# A nanobody against a putative metallo-hydrolase from Bacteroidales

Target, a putative metallo-hydrolase from Bacteroidales: MELYKVVNSIFTSYTYILPVGEKECWLVDCGDIDKVIEAGWKVKGVLLTHVHFDHIYGLNELMKYMPNVVVYTNTEGQQALQNPKWNFSEYHLDQPNFVFDRPDAVRVIEKECWISLDSVLSVFVLFTPGHENSCLSFVIDNMLFTGDSYIPGVNVVTILPRSNKEEAAFSLDRLRKLEESGFIICPGHLV

Starting nanobody, numbered sequentially along the chain: EVQLVESGGGLVQAGGSLGLSCSASGLIDSILAMGWYRQAPGKQREFVARITRSGVTDYADTVKGRFTISRDNAKNTVYLQMNSLKPEDTAVYYCSSLLAGGITYWGQGTLVTVSS

Backbone model:
């Protein structure tokens, strides 16, 4: 599958673009959404690797342009989308607090499972907590979208209020075993 | 847990063809990929081929162009078509399944013998 990505302006996080049709896509995370829109993409939905501001800040603008978009996250992510303290937007001194305007667009994943995106892509959702509670990883084809749960060459950040060092180590071990088995890592940040 | 049952091994002449199959049962919903490894006497187990649930394949260099891995998702079965067989392909072939937890389950193995 052909994969495109945007290096976002906040902390050089990634927004990944997953083509599913002629100028139609799904996103993994949602930062500088203006670049996605300017390239002519029609976004069908968003998969969130986790709910920290630098991975979600484009969501409200996206919903204004494309009100039928659905957003996948887990229970903890659903809650964090409504809580600027939990999504860390409250701690960005020169950014407004983030609250997702369309909680009705959220689809909650409650267990590790396969989901189908527009009958075109199959995604396996892994629960990879540790960096924080909303962390998910996505298996699509031979690609593994790991967010901040695994960034090759970088230690996982586990010093945040919602971090858990033991969970992060367990999640990382799972992701590294998949990498060793031939999966290509698509991390949450440019390093 | 996942159970894997291989079939299709046997004796074949060099240049011939042989098809292997492997059926998976048990907790199959978390299988991310299935594949084949082989082990010749006195050697380490080596990778042969892998296929993801979406059908993305990978092959060892020694078998590219001769072996084809495929799967039937409805039957949870993976196949290995082996063409242009060589005596050095002689080995016990093991089916493998990779689960979401990073754990690999193995079948019991099926012997393939390629005579000159």
């Amino acid at each position: 599958m052909e994969l495109y990505k945007v290096v976002n302006s906040i902390f050089t996080s990634y927004t990944y673009i997953l083509p599913v049709g002629e100028k139609e896509c799904w996103l993994v995370d949602c930062g500088d959404i203006d670049k996605v829109i300017e390239a002519g993409w029609k976004v069908k939905g968003v998969l969130l690797t986790h709910v920290h501001f630098d991975h979600i800040y484009g969501l409200n603008e996206l919903m204004k342009y494309m009100p039928n978009v659905v957003v996948y996250t887990n229970t903890e992510g659903q809650q964090a989308l409504q809580n600027p303290k939990w999504n860390f937007s409250e701690y960005h001194l020169d950014q407004p607090n983030f609250v997702f305007d369309r909680p009705d667009a959220v689809r909650v994943i409650e267990k590790e499972c396969w989901i189908s995106l527009d009958s075109v892509l199959s995604v396996f959702v892994l629960f990879t907590p540790g960096h924080e509670n909303s962390c998910l990883s996505f298996v699509i084809d031979n690609m593994l979208f790991t967010g901040d749960s695994y960034i090759p060459g970088v230690n996982v950040v586990t010093i945040l209020p919602r971090s858990n060092k033991e969970e992060a180590a367990f999640s990382l071990d799972r992701l590294r075993k998949l990498e060793e088995s031939g999966f290509i890592i698509c991390p949450g940040h440019l390093v | 847990e996942v159970q894997l049952v291989e079939s299709g091994g046997g004796l074949v002449q060099a240049g011939g063809s042989l098809g292997l199959s492997c059926s998976a049962s048990g907790l199959i919903d978390s299988i991310l990929a299935m594949g084949w490894y082989r082990q010749a006497p006195g050697k380490q187990r080596e990778f042969v081929a892998r296929i993801t649930r979406s059908g993305v394949t990978d092959y060892a260099d020694t078998v590219k162009g001769r072996f084809t891995i495929s799967r039937d998702n409805a039957k949870n079965t993976v196949y290995l078509q082996m063409n242009s067989l060589k005596p050095e392909d002689t080995a016990v072939y093991y089916c493998s399944s990779l689960l979401a937890g990073g754990i690999t389950y193995w079948g019991q193995g099926t012997l393939v013998t390629v005579s000159s």

None of these binders has been made or assayed, and all structures and effects on binding are predictions.

## The CDR loops and the target's nonpolar surface

The first variant carries Ser54→Arg in CDR2, where the serine forms a hydrogen bond with the target's Asp141. Against the parent, here the starting design, it likely loses on binding. The variant cannot be placed reliably on the target. Arginine could in principle pair with an aspartate, but it may be too long for a position within a serine's reach of that partner.

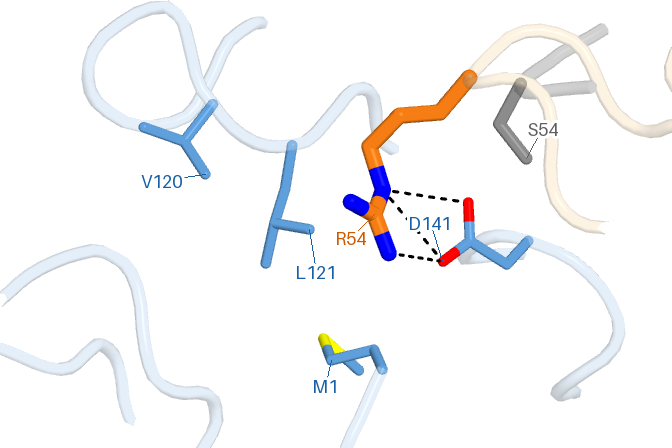
Ser54→Arg near the target's Leu121 and Asp141, with the old side chain in gray, the new one in orange and target residues in blue. Throughout, dashed lines are the polar contacts of just the one model drawn; the text counts only contacts that most of the models share.

Leu32→Phe changes a CDR1 residue that rests against the target's Trp114, Phe124 and Leu178. Predicted affinity decreases relative to the parent, and no dependable binding mode emerges. Both side chains are hydrophobic, so the difficulty is probably one of shape, with a rigid ring fitting less well than a branched aliphatic group.

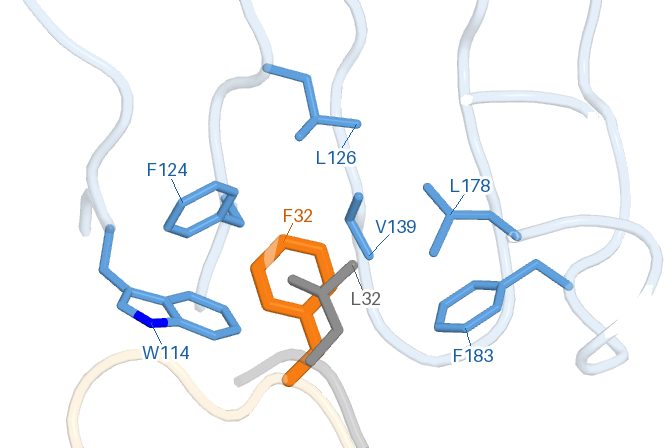
Leu32→Phe among target residues including Trp114, Phe124 and Leu178.

Leu32→Asn + Arg53→Phe alters the same leucine together with a CDR2 arginine that lies against the target's Trp114. With this pair swapped in, the nanobody is expected to be a weaker binder. Its position on the target becomes uncertain. Burying a polar amide among nonpolar residues is a plausible cost, although the effects of the two mutations cannot be separated.

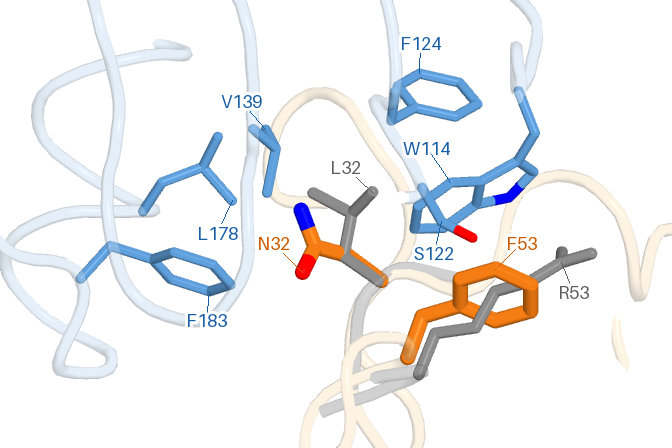
Leu32→Asn + Arg53→Phe laid onto the parent's pose, near the target's Trp114, Phe124 and Leu178.

In CDR3, Leu98→Gln replaces a side chain that touches the target's Leu178, Ser181 and Phe183. The prediction suggests little or no change in affinity. The nanobody adopts a different pose, however, with Gln98 against the target's Phe11. The tie therefore says little about how glutamine suits the original site, and the mutation is not retained.

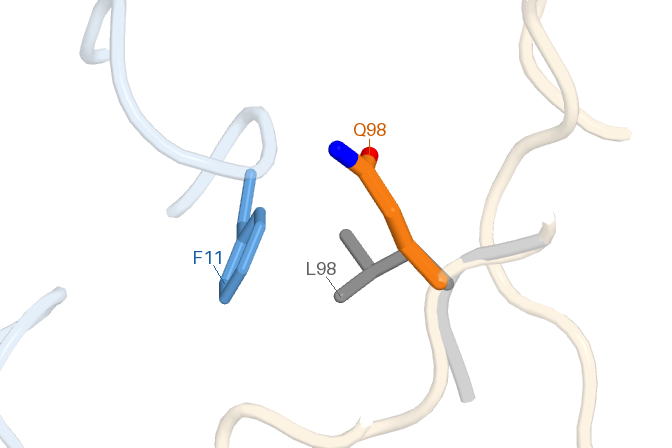
Leu98→Gln beside the target's Phe11, with the parent laid onto the new pose.

Leu32→Tyr returns to the leucine that meets the target's Trp114, Phe124 and Leu178. After this mutation, computed affinity is lower, and the complex has no well-defined arrangement. Taken with the phenylalanine result, this suggests that the patch has little room for an aromatic ring at binder position 32.

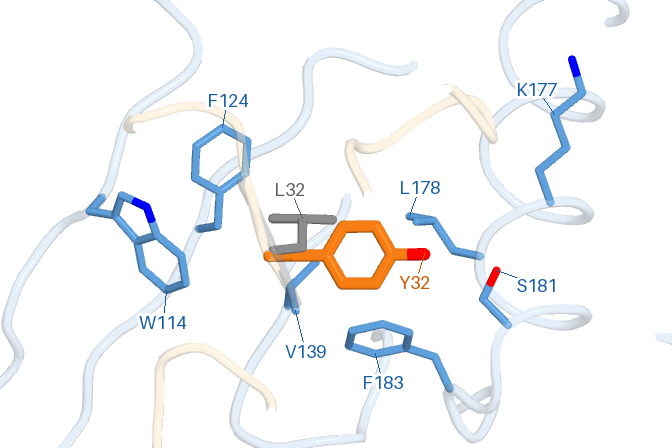
Leu32→Tyr laid onto the parent's pose, with target residues including Trp114, Phe124, Leu178 and Phe183.

Ser54→Val puts a small, branched hydrocarbon in place of the hydroxyl that bonds to the target's Asp141. For this variant, modelled binding is lower, and no trustworthy pose is found. Valine cannot donate a side-chain hydrogen bond, so it would probably crowd the carboxylate while leaving it without a partner.

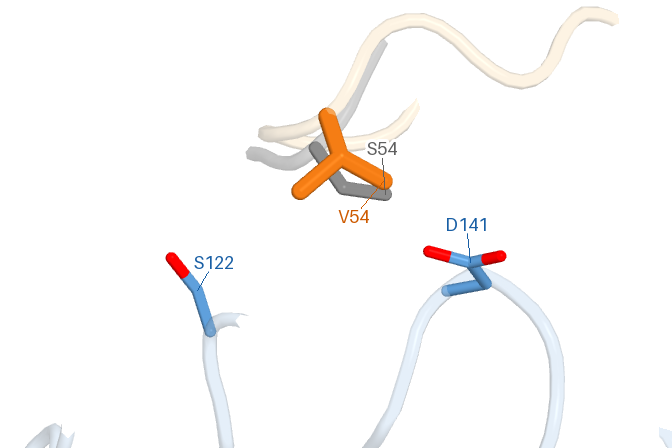
Ser54→Val beside the target's Ser122 and Asp141.

Ile31→Ser changes a CDR1 residue that only grazes the target's Trp114. Against the parent, the variant likely loses on binding, and its docking is unresolved. So marginal a contact does not explain the result, though the isoleucine may help to shape the loop that presents the binder's Leu32.

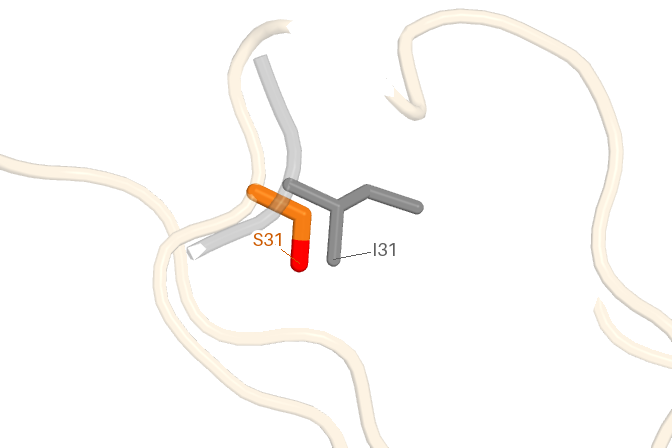
Ile31→Ser laid onto the parent's pose, with no target residue close enough to be drawn.

Arg53→His exchanges the long, charged CDR2 side chain lying on the target's Trp114 for a compact ring. Predicted affinity increases greatly relative to the parent. His53 keeps the contact with Trp114, and the binder's Ser30 now settles against the target's Phe124. The imidazole may fit the tryptophan more closely and lose less freedom on binding than a flexible arginine, although the contacts change little for so large a gain. This variant becomes the parent.

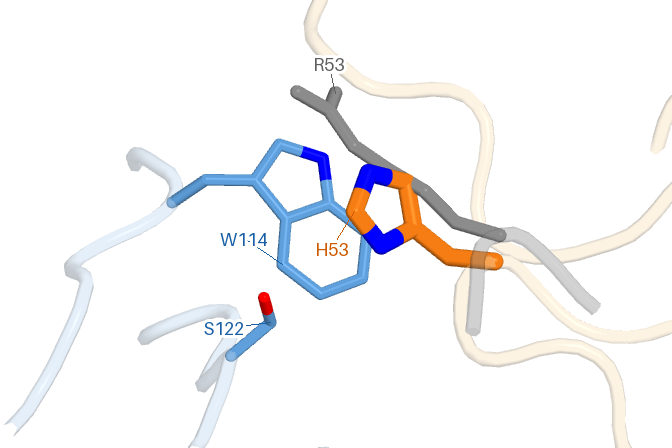
Arg53→His next to the target's Trp114 and Ser122.

## CDR1, CDR2 and the contacts at target Trp114 and Asp141

Asp29→Tyr + Ser54→Glu combines mutations in two loops. In the parent, Asp29 of CDR1 bonds through its backbone to the target's Trp114, while Ser54 both touches and hydrogen-bonds to the target's Asp141. With the pair in place, the nanobody is predicted to be a much weaker binder. Tyr29 preserves the backbone bond. Glu54 bonds to the target's Ser122 but also brings its negative charge close to Asp141. Repulsion is a reasonable suspect, though this variant alone cannot assign the loss to either mutation.

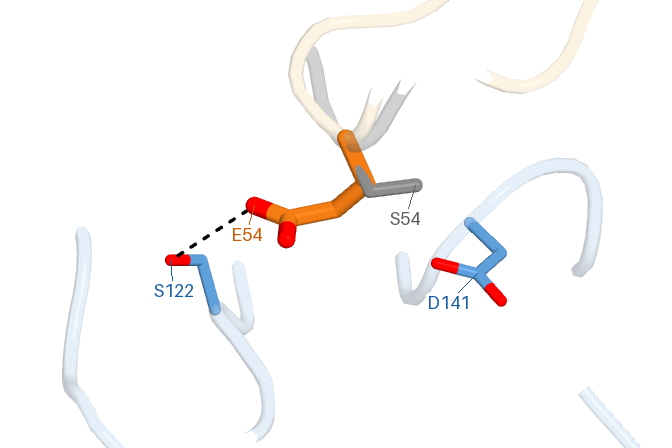
Ser54→Glu in the double mutant, with the target's Ser122 and Asp141.

Ser54→Glu is next made alone, again replacing the hydroxyl partner of the target's Asp141. The calculation points to a large loss of affinity, and it yields no reliable pose. The glutamate is thus sufficient for a severe predicted penalty, consistent with a clash of charges. The separate effect of Asp29→Tyr remains unknown.

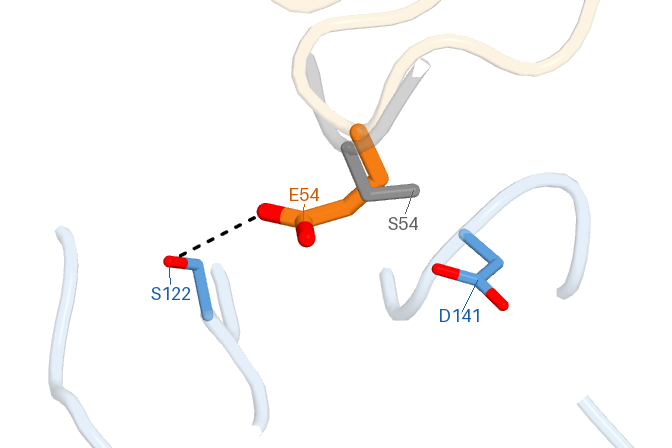
The single mutation Ser54→Glu near the target's Ser122 and Asp141.

Ser54→Asp places a shorter acid at the same contact with the target's Asp141. After this mutation, expected affinity is much lower. Asp54 touches Asp141 and forms a hydrogen bond with its backbone, but the two carboxylates lie close together. Arginine, valine and both acids all fare worse than serine, which suggests that the site favors a small, neutral hydrogen-bond donor. The parent keeps Ser54.

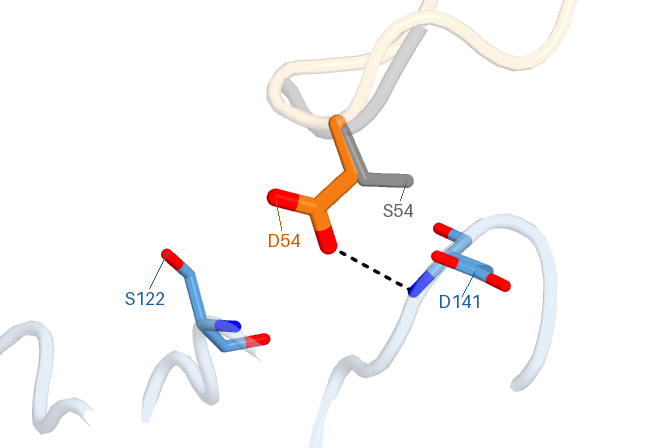
Ser54→Asp alongside the target's Ser122 and Asp141.

## The region around target Ser181

Ala33→Leu + Leu98→Thr enlarges a CDR1 residue that has no consistent target contact and shortens the CDR3 residue lying against the target's Leu178, Ser181 and Phe183. For this variant, predicted binding is higher. Leu33 reaches the target's Ser181 and Phe183, while Thr98 touches Ser181 and hydrogen-bonds to it. Elsewhere, the binder's Arg50 gains contact with the target's Gly182, whereas its Ser30 and Leu32 lose contact with the target's Phe124 and Val139, respectively. The pair may suit this mixed surface by offering a hydroxyl to the serine while keeping the phenylalanine covered. Both mutations pass into the new parent.

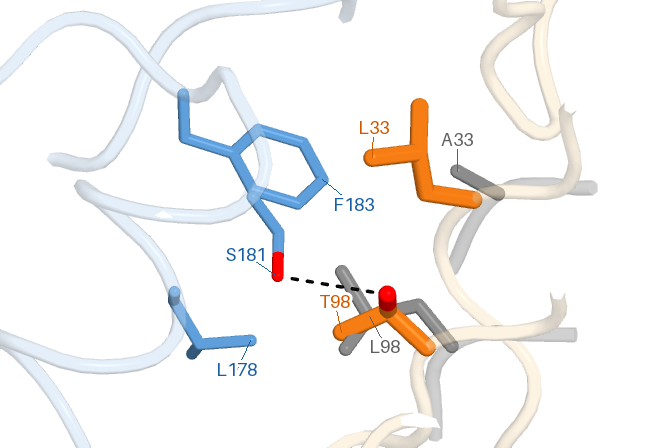
Ala33→Leu + Leu98→Thr facing the target's Leu178, Ser181 and Phe183.

Leu33→Ala reverses one of those mutations, trimming the side chain that meets the target's Ser181 and Phe183. Against the parent, it likely ties on binding. Ala33 still touches Phe183, and the binder's Ser30 regains the target's Phe124, but the hydrogen bond from Thr98 to the target's Ser181 disappears. The leucine thus seems dispensable, which points to Leu98→Thr as the main source of the preceding gain, though apparently not through that bond alone. With no advantage to the reversion, the parent retains Leu33.

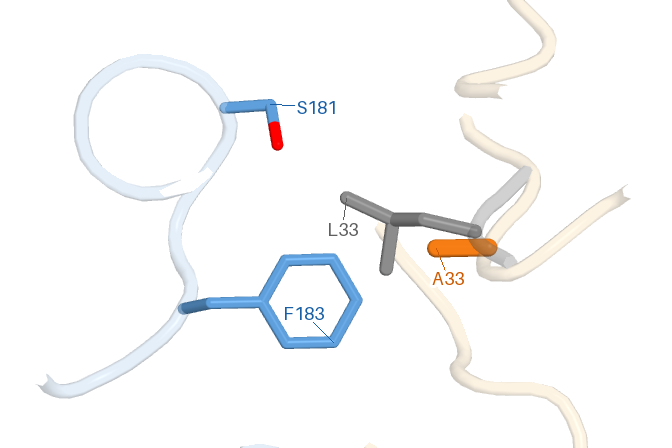
Leu33→Ala opposite the target's Ser181 and Phe183.

Arg50→Gln changes a CDR2 residue that bonds to the backbone of the target's Ser181 and rests on its Gly182. Computed affinity is maintained at about the parent's level. Gln50 only brushes these residues, and the binder's Thr98 again loses its bond to Ser181. These polar contacts appear to contribute little, perhaps because water can replace them at small cost. Arg50 stays in the parent.

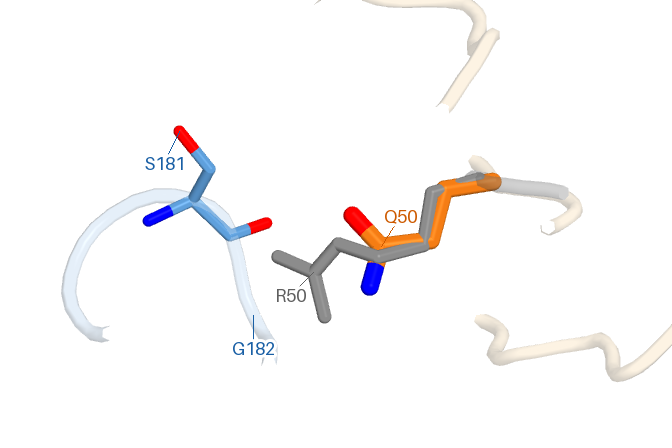
Arg50→Gln near the target's Ser181 and Gly182.

## CDR1 beside target Phe124

Ser30→Arg introduces a long, basic side chain where the parent's serine makes only faint contact with the target's Phe124. With the arginine swapped in, the nanobody is predicted to be a stronger binder. Arg30 forms a salt bridge with the target's Glu112, although it also approaches the like-charged Arg174 of the target. The attraction presumably outweighs the repulsion, and the mutation is kept.

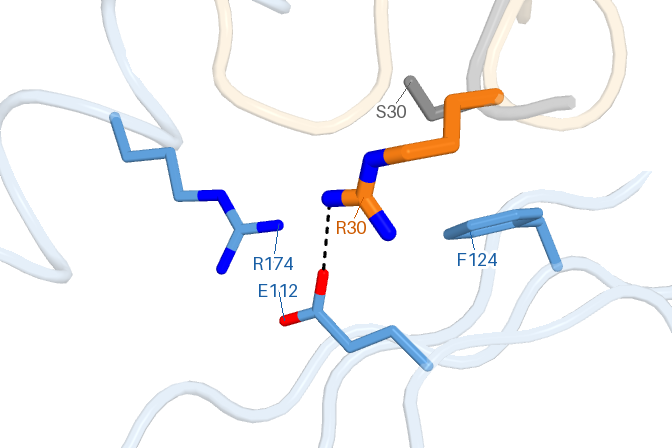
Ser30→Arg with the target's Glu112, Phe124 and Arg174.

## What the target favors in a binder

The best design overall carries Ser30→Arg + Ala33→Leu + Arg53→His + Leu98→Thr. Its interface is modelled with confidence, and it is predicted to bind far better than the starting nanobody.

Final nanobody: EVQLVESGGGLVQAGGSLGLSCSASGLIDRILLMGWYRQAPGKQREFVARITHSGVTDYADTVKGRFTISRDNAKNTVYLQMNSLKPEDTAVYYCSSTLAGGITYWGQGTLVTVSS

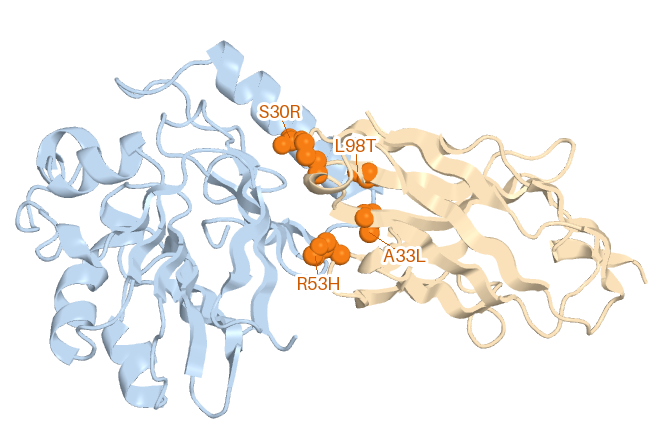
The final complex, with the target in pale blue, the binder in pale orange and side chains that differ from the start as orange spheres.

The predictions favor close, moderately sized side chains on the nonpolar surface formed by the target's Trp114, Phe124, Leu178 and Phe183. The binder's Leu32 touches all four and is preferred to phenylalanine or tyrosine. Histidine at binder position 53, lying against Trp114, gives the largest predicted improvement. Ile31 is worth preserving despite its minimal contact. Backbone hydrogen bonds from the binder's Asp29 and Ala100 to the target's Trp114 and Arg174, respectively, are present in both the starting and final designs.

Around this surface, the predictions favor specific polar partners. The target's Asp141 is best met by serine at binder position 54, flanked by Thr52 and Val56, which lie against Asp141 and the target's Asn142. Threonine at binder position 98 suits the target's Ser181, and arginine at position 30 reaches the target's Glu112. Binder positions 33 and 50 are more permissive, accepting alanine and glutamine, respectively, with little predicted change. The substitutions to avoid are aromatic rings at position 32, serine at position 31, and arginine, valine or, above all, an acidic residue at position 54.